# Nanobody variants against a Pseudobutyrivibrio peptidase MA superfamily protein

Target, a peptidase MA superfamily protein from unclassified Pseudobutyrivibrio (possibly a single domain): MKGIGDKIKHIRDMFDYRDSINITVTSQNEIKNPLPDWVVAFAYDNTIYILDKLLDAPVHYQQEIIIHEFVHLATERYKKNMPLCLYEGVAMYLADQKEKLVDIIEVSKQIDLNNVDYSNPLLYVYSFNITYMLVQKYSLSILVELIKNGCIKKIYNYISK

Starting nanobody, numbered sequentially along the chain: QVQLQESGGGLVQAGGSLRLSCAASGGTSSIDAMGWFRQAPGKEREFVAASDLDTGITYYADSVRGRFTISRDNAKNTVYLEMNSLKPEDTAVYYCAATTKFTLRVRNVGRWDFWGQGTQVTVSS

This is the structural model for those sequences.
């Protein structure tokens, strides 16, 4: 798929991710656990699973979703170093999936960050904003190094309180 | 002008393995993806596997996932299809295909611009 190869290579270099990956188009009926209706793709075990409904979307949206799920594969080995909102926020940031910039302190009062999950409607707004702030503060390259060495978890916990 | 040449077909017992090769020549710098289709007698040509040459991401038909592996030799503009655990229903003419504009609609034959002559794979019971 033209237009994403350089981004994929860049993400591989960032996270030292060299595994071969594949894409499988699947139906929601073949998935062990029911997925919310808004889900169009997910990643597991070096595989990106694409639901049929993504195929009808504009190509630029398909590319964003592929990059997003690829980041999840590339960062899986560092997942223990990242709270959920950072895990999703890094994928959104690298996939160029922007959200409205908001006051993260005000949003954080509406979320239990210790127990947040995919059912929370503020998950992605907070995830984008906290990641955007960390990139502005440290740069992307330093944030990636903090993720890889595990130091980001203490920083995130301090900022998110 | 892009030309595709398959090799490696043949007769094999059920449960066996074969490796197909497809070499691309001509104006290959424009190729965005290479892949494999197959056509059994009386059936339409169907997608088997593809490799996005830009990203290295691979695609598989559900019927072959876990049994077939597509791979690439970048230096030779060659893709391979390693077929394991072959079944009689894998019997078909296998075609190499290439496109200059790869999309997620990998199953759509009309999106593939260049085709090889085909190689026969026969799996006996």
């Amino acid at each position: 798929m033209k237009g994403i190869g350089d981004k994929i290579k860049h993400i591989r270099d960032m996270f030292d991710y060299r595994d071969s990956i594949n894409i499988t188009v699947t139906s929601q009926n073949e998935i062990k656990n029911p997925l919310p209706d808004w889900v169009v793709a997910f990643a597991y075990d070096n595989t990106i699973y694409i639901l049929d409904k993504l195929l009808d979307a504009p190509v630029h949206y398909q590319q964003e979703i592929i990059i997003h799920e690829f980041v999840h594969l590339a960062t899986e080995r560092y997942k223990k170093n990242m709270p959920l909102c950072l895990y999703e926020g890094v994928a959104m940031y690298l996939a160029d999936q922007k959200e409205k910039l908001v006051d993260i302190i005000e949003v954080s009062k509406q979320i239990d960050l210790n127990n947040v999950d995919y059912s929370n409607p503020l998950l992605y707004v907070y995830s984008f904003n906290i990641t955007y702030m960390l990139v502005q503060k440290y740069s992307l390259s330093i944030l990636v190094e903090l993720i890889k060495n595990g130091c980001i978890k203490k920083i995130y916990n301090y900022i998110s309180k | 002008q892009v030309q595709l040449q398959e090799s490696g077909g043949g007769l094999v017992q059920a449960g066996g393995s074969l490796r197909l090769s497809c070499a691309a020549s001509g104006g290959t710098s424009s190729i965005d993806a290479m892949g494999w289709f197959r056509q059994a007698p009386g059936k339409e040509r169907e997608f088997v596997a593809a490799s996005d040459l830009d990203t290295g991401i691979t695609y598989y038909a559900d019927s072959v996932r876990g049994r077939f592996t597509i791979s690439r030799d970048n230096a030779k503009n060659t893709v391979y299809l390693e077929m394991n655990s072959l079944k009689p229903e894998d019997t078909a003419v296998y075609y190499c295909a290439a496109t200059t504009k790869f999309t997620l609609r990998v199953r759509n034959v009309g999106r593939w611009d260049f085709w090889g002559q085909g190689t026969q794979v026969t799996v006996s019971s």

All structures and binding outcomes described here were predicted by computation, and none was measured.

## 1. R105→F

Binder R105, in CDR3, formed a salt bridge with target D56, packed against target L55 and hydrogen-bonded to its backbone. With phenylalanine there, the variant ranked worse than the starting design, which remained the incumbent. No reliable pose emerged, probably because the ring could supply neither the charge nor the hydrogen bond.

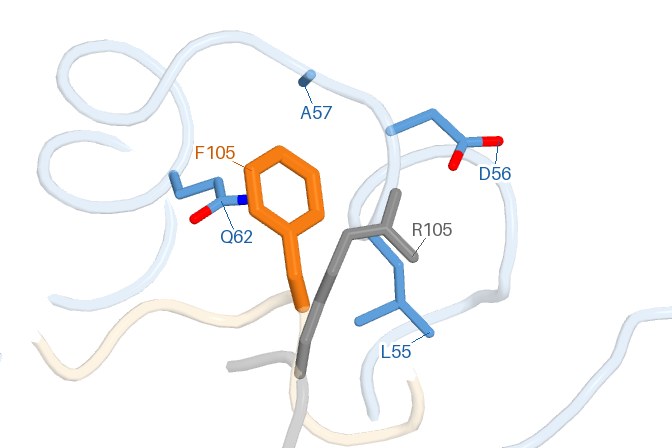
R105→F beside target L55, D56 and Q62, with the old side chain gray, the new one orange and target residues blue. In every panel, a dashed line is a polar contact in that particular model; the text goes by what most predictions agree on, which may be fewer bonds.

## 2. G56→A

Binder G56, in CDR2, only grazed target I21. Alanine left the ranking about the same and was not kept. It made no consistent target contact, suggesting that the added methyl group had little to engage.

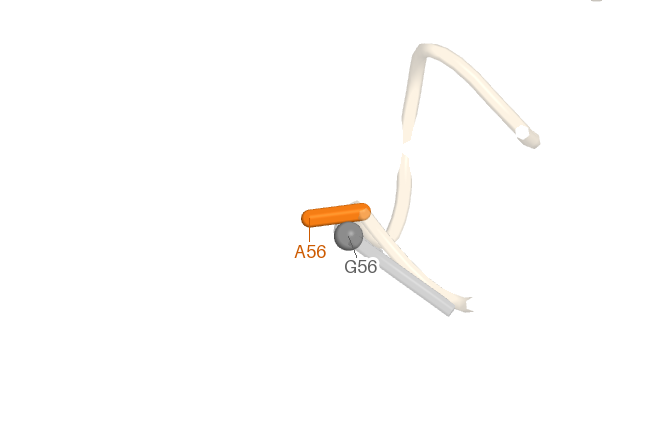
G56→A, with no target residue near enough to draw.

## 3. Y59→W and R105→F

Binder Y59 lay against target I23, while R105 held target L55 and D56. The double mutant ranked worse and was discarded. Its placement was uncertain, and since R105→F had been unfavorable alone, the effect of the tryptophan could not be judged.

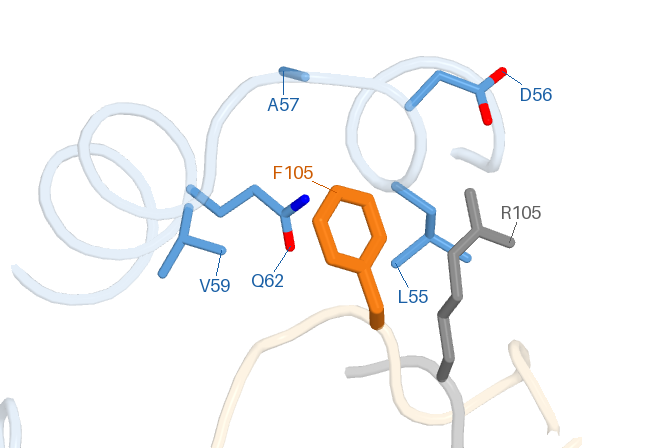
R105→F near target L55, D56, V59 and Q62.

## 4. L104→F

Binder L104, in CDR3, nestled among target M1, I50, L55, Q62 and I66. Phenylalanine ranked worse, so leucine stayed. The variant had no dependable pose; this largely hydrophobic site may fit a branched aliphatic side chain more readily than a bulky, rigid ring.

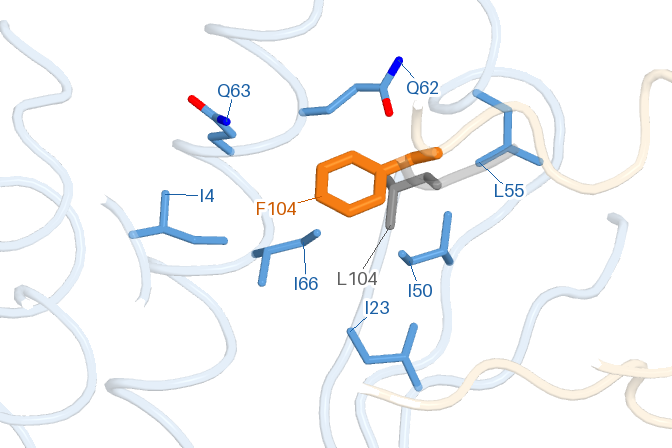
L104→F among target I50, L55, Q62 and I66.

## 5. G56→T

Binder G56, with its marginal contact to target I21, was next replaced by threonine. This variant ranked better and became the incumbent. T56 had no steady partner on the target, so the contacts did not explain the gain.

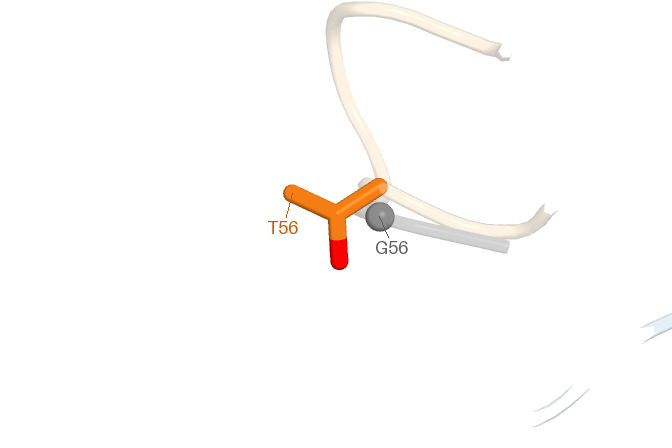
G56→T, with no target residue within drawing range.

## 6. F102→W

Binder F102, in CDR3, just brushed target M1. Tryptophan produced a far better ranking and was carried forward. W102 packed against target M1, V59, Q62 and Q63, its larger indole ring apparently reaching a helical surface that phenylalanine had missed. Elsewhere, binder R65 gained a hydrogen bond to target T24, and binder L104 exchanged target M1 for I23.

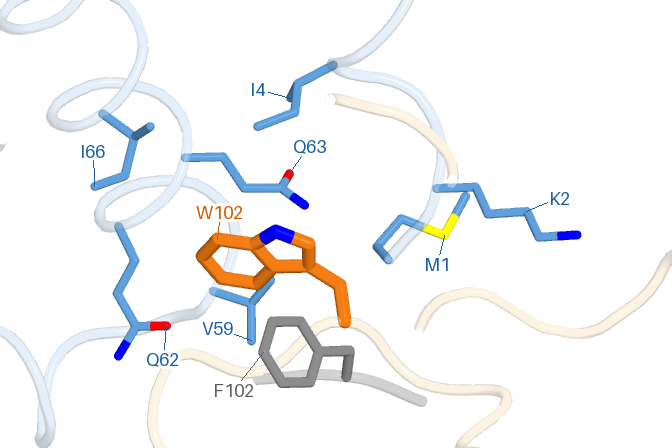
F102→W near target M1, V59, Q62 and Q63.

## 7. R105→G

This mutation removed the binder side chain that engaged target L55 and D56. The variant ranked far worse and was dropped. No convincing complex was predicted, which, as with phenylalanine, suggested a need for arginine's reach, positive charge and hydrogen-bond donors.

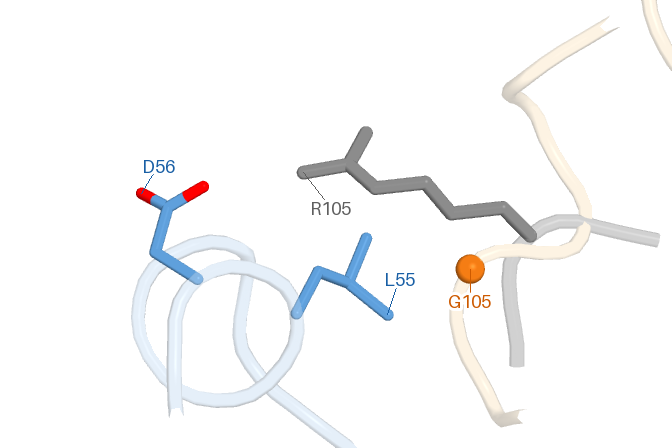
R105→G beside target L55 and D56.

## 8. T55→A and W102→L

In the incumbent, binder T55 contacted target I4 and I8, and W102 covered target M1, V59, Q62 and Q63. Together the mutations ranked far worse, and neither was retained. The pose was unresolved. Both smaller side chains plausibly gave up packing surface, but their effects could not be separated.

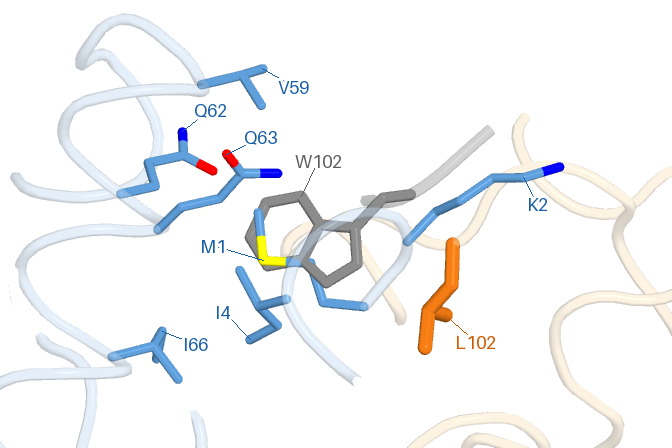
W102→L near target M1, V59, Q62 and Q63.

## 9. T58→R and W102→Y

Binder T58 paired its backbone with target I21 and I23 and made a further hydrogen bond to the I21 backbone; W102 rested on target M1, V59, Q62 and Q63. The incumbent stood, as this pair ranked far worse. No trustworthy pose was obtained. Arginine may have disturbed the strand pairing, or tyrosine may have covered too little surface, but neither was tested alone.

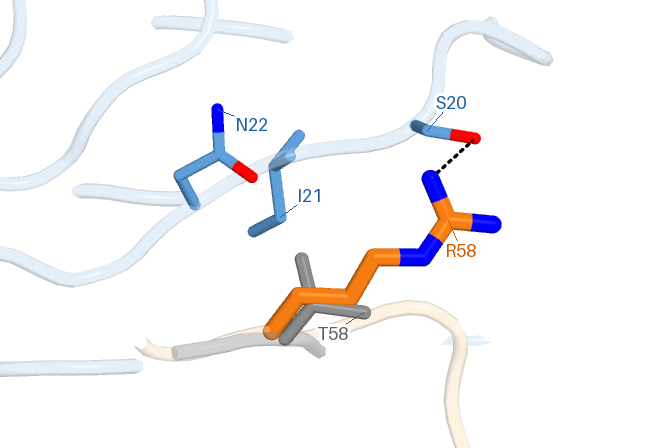
T58→R alongside target S20, I21 and N22.

## 10. S30→T and I57→L

Binder S30, in CDR1, scarcely met target K2, whereas I57, in CDR2, packed along target I21, N22 and I23. The combination ranked far worse and was set aside. T30 made no stable contact, and L57 kept I21 and I23 but not N22. Binder D32 gained a salt bridge to target K2, and binder L104 traded target I23 for M1. These modest shifts did not clearly account for so large a drop, and neither mutation could be singled out.

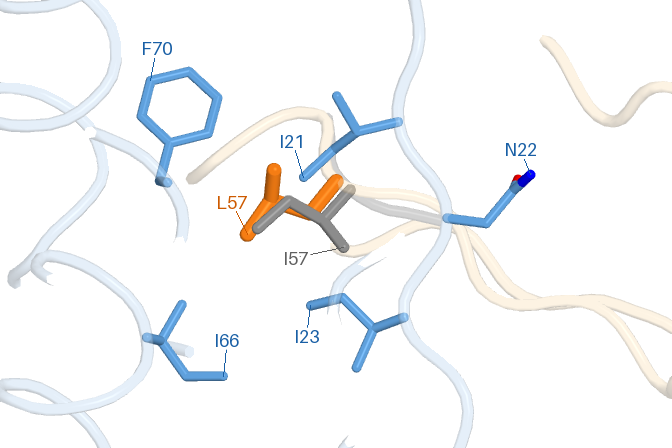
I57→L near target I21, N22 and I23.

## 11. I57→Q

Here binder I57, lying along target I21 to I23, was changed on its own. Glutamine ranked far worse and was rejected. The binder could not be placed with confidence, possibly because a polar amide was poorly suited to the nonpolar target isoleucines.

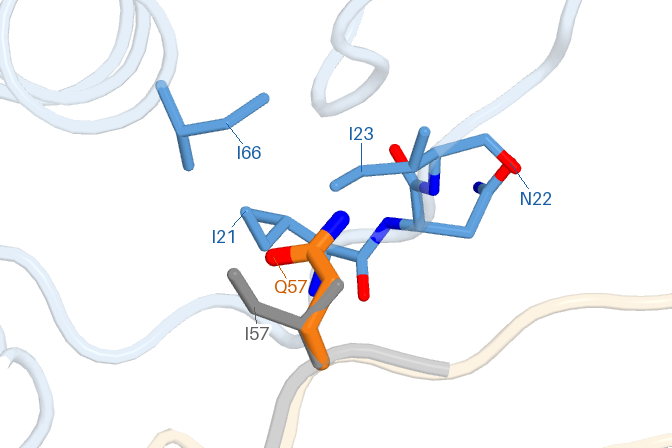
I57→Q laid onto the earlier design's pose, near target I21, N22, I23 and I66.

## 12. D32→Y

Binder D32, in CDR1, sat against target K2. The tyrosine variant ranked better and took over as incumbent. Y32 packed on target G3, while binder L104 lost its contact with target I23. Glycine leaves its backbone exposed, which may have offered the flat ring a surface to lie on.

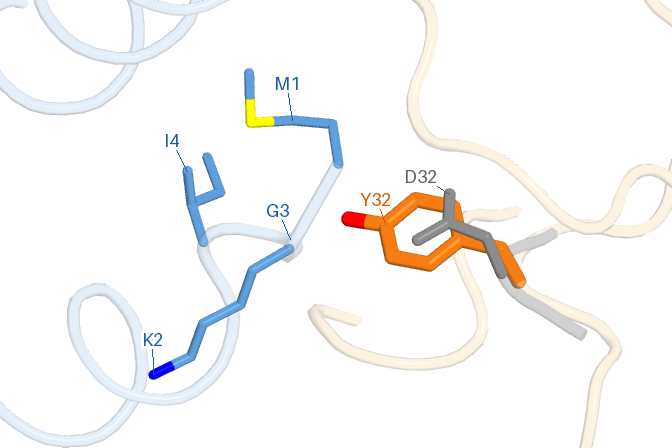
D32→Y beside target M1, K2, G3 and I4.

## 13. T55→M

Binder T55 packed against target I4 and I8. With methionine the design ranked far worse, and threonine was retained. M55 made no lasting target contact, binder D54 lost its hydrogen bond to the target G5 backbone, and binder I57 lost target N22. Binder W102 and L104 picked up target G3 and I23, respectively. The longer side chain probably did not fit where compact threonine had, shifting CDR2.

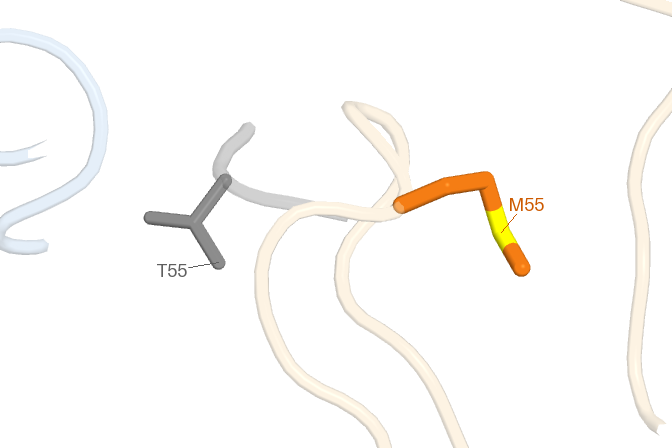
T55→M with the old binder laid onto the new pose and no target residue close enough to draw.

## 14. I57→W

Binder I57 still contacted target I21, N22 and I23. Tryptophan ranked about level with the incumbent and was not adopted. W57 reached target I4, I8, I21, I23, I48, I66 and F70, and binder T58 added a backbone hydrogen bond to target N22. This hydrophobic patch seemed able to accommodate a large ring, although the wider contact brought no predicted benefit.

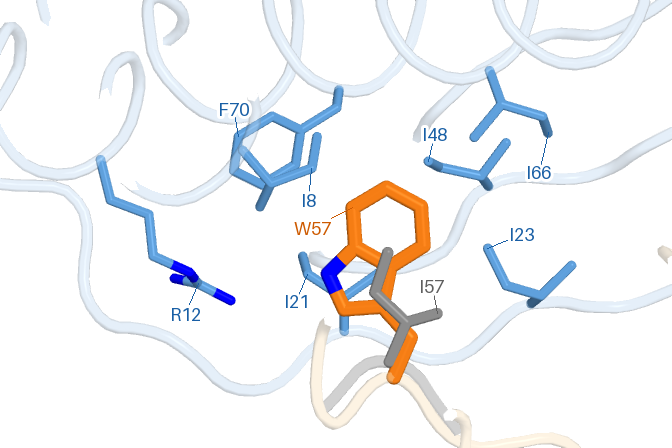
I57→W among target I8, I21, I23, I48, I66 and F70.

## 15. L104→Y

Binder L104 now touched target I50, L55, Q62 and I66. A far worse ranking followed the change to tyrosine, leaving the incumbent in place. As with phenylalanine, no credible pose was found. An aromatic ring likely crowded the site, and burying a hydroxyl may have added to the cost.

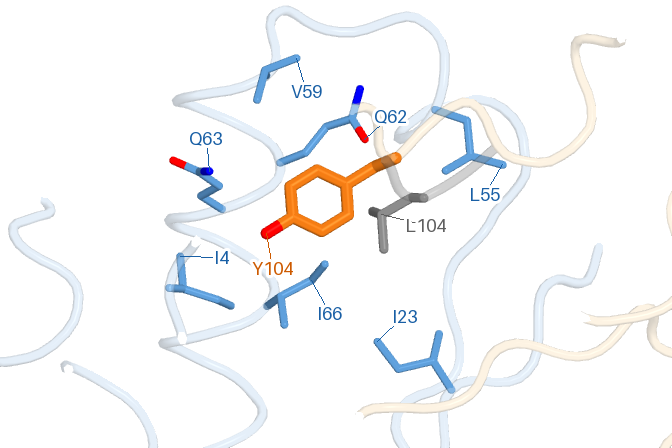
L104→Y near target L55, Q62 and I66.

## 16. D54→S

Binder D54, in CDR2, hydrogen-bonded to the backbone of target G5. Serine made little difference to the ranking and was not carried forward. S54 only skimmed G5, suggesting that the hydrogen bond was dispensable in this setting.

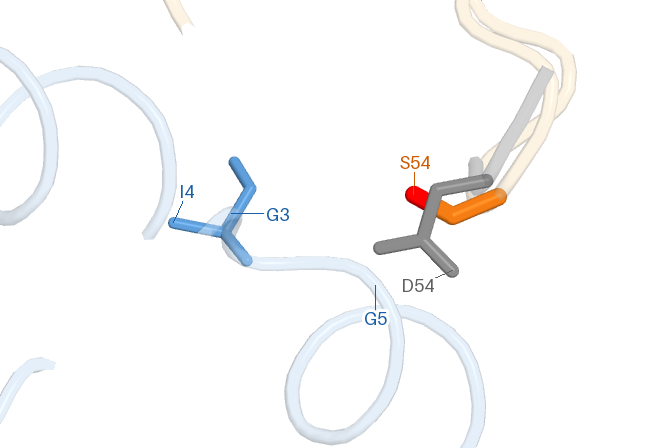
D54→S beside target G3, I4 and G5.

## 17. T56→G and G110→E

Binder T56 lightly touched target R12 and I21, and binder G110, in CDR3, had no regular target contact. This variant ranked better and became the incumbent. The restored G56 grazed target I21, E110 made no steady contact, and binder Y32 lost target G3. The contacts offered no explanation, and neither mutation could be credited individually.

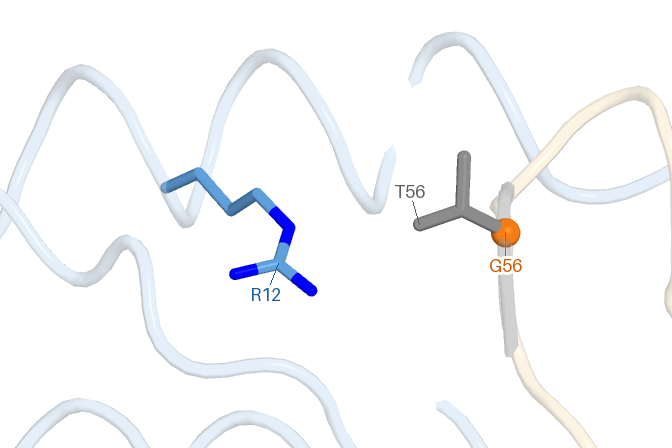
T56→G near target R12.

## Final design

The best design overall was variant 17, which ranked far better than the start and had a confidently predicted interface. It carried D32→Y, F102→W and G110→E, with position 56 back to glycine.

Final sequence: QVQLQESGGGLVQAGGSLRLSCAASGGTSSIYAMGWFRQAPGKEREFVAASDLDTGITYYADSVRGRFTISRDNAKNTVYLEMNSLKPEDTAVYYCAATTKWTLRVRNVERWDFWGQGTQVTVSS

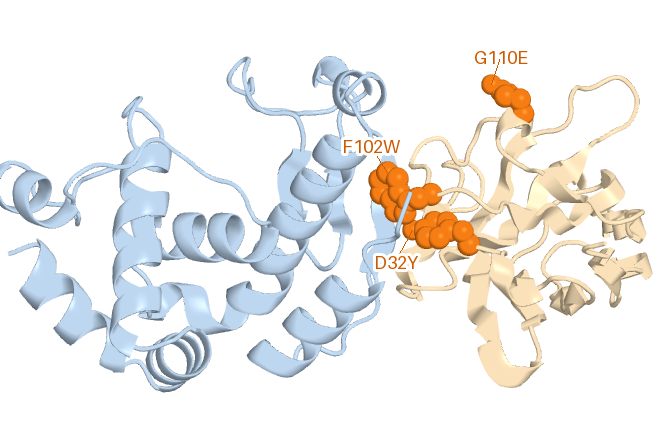
The final complex, with the target pale blue, the binder pale orange and side chains differing from the start as orange spheres.

## What the predictions favored

The modelled interface rested mainly on CDR3 and CDR2. In CDR3, the predictions favored tryptophan at 102 against target V59, Q62 and Q63, the clearest single gain. They also favored leucine at 104 among target I50, L55, Q62 and I66, and arginine at 105 for target D56 and the L55 backbone.

In CDR2, they favored compact threonine at 55 against target I4 and I8, and a hydrophobic residue at 57, with isoleucine and tryptophan comparable. Binder T58 paired with the target strand at I21 and I23, while binder Y59, R65 and R107 contacted target I23, T24 and V25, respectively. Serine was tolerated at binder position 54, and tyrosine was preferred to aspartate at 32, although its contact did not persist.

The predictions disfavored phenylalanine or tyrosine at binder position 104, loss of arginine at 105, methionine at 55 and glutamine at 57.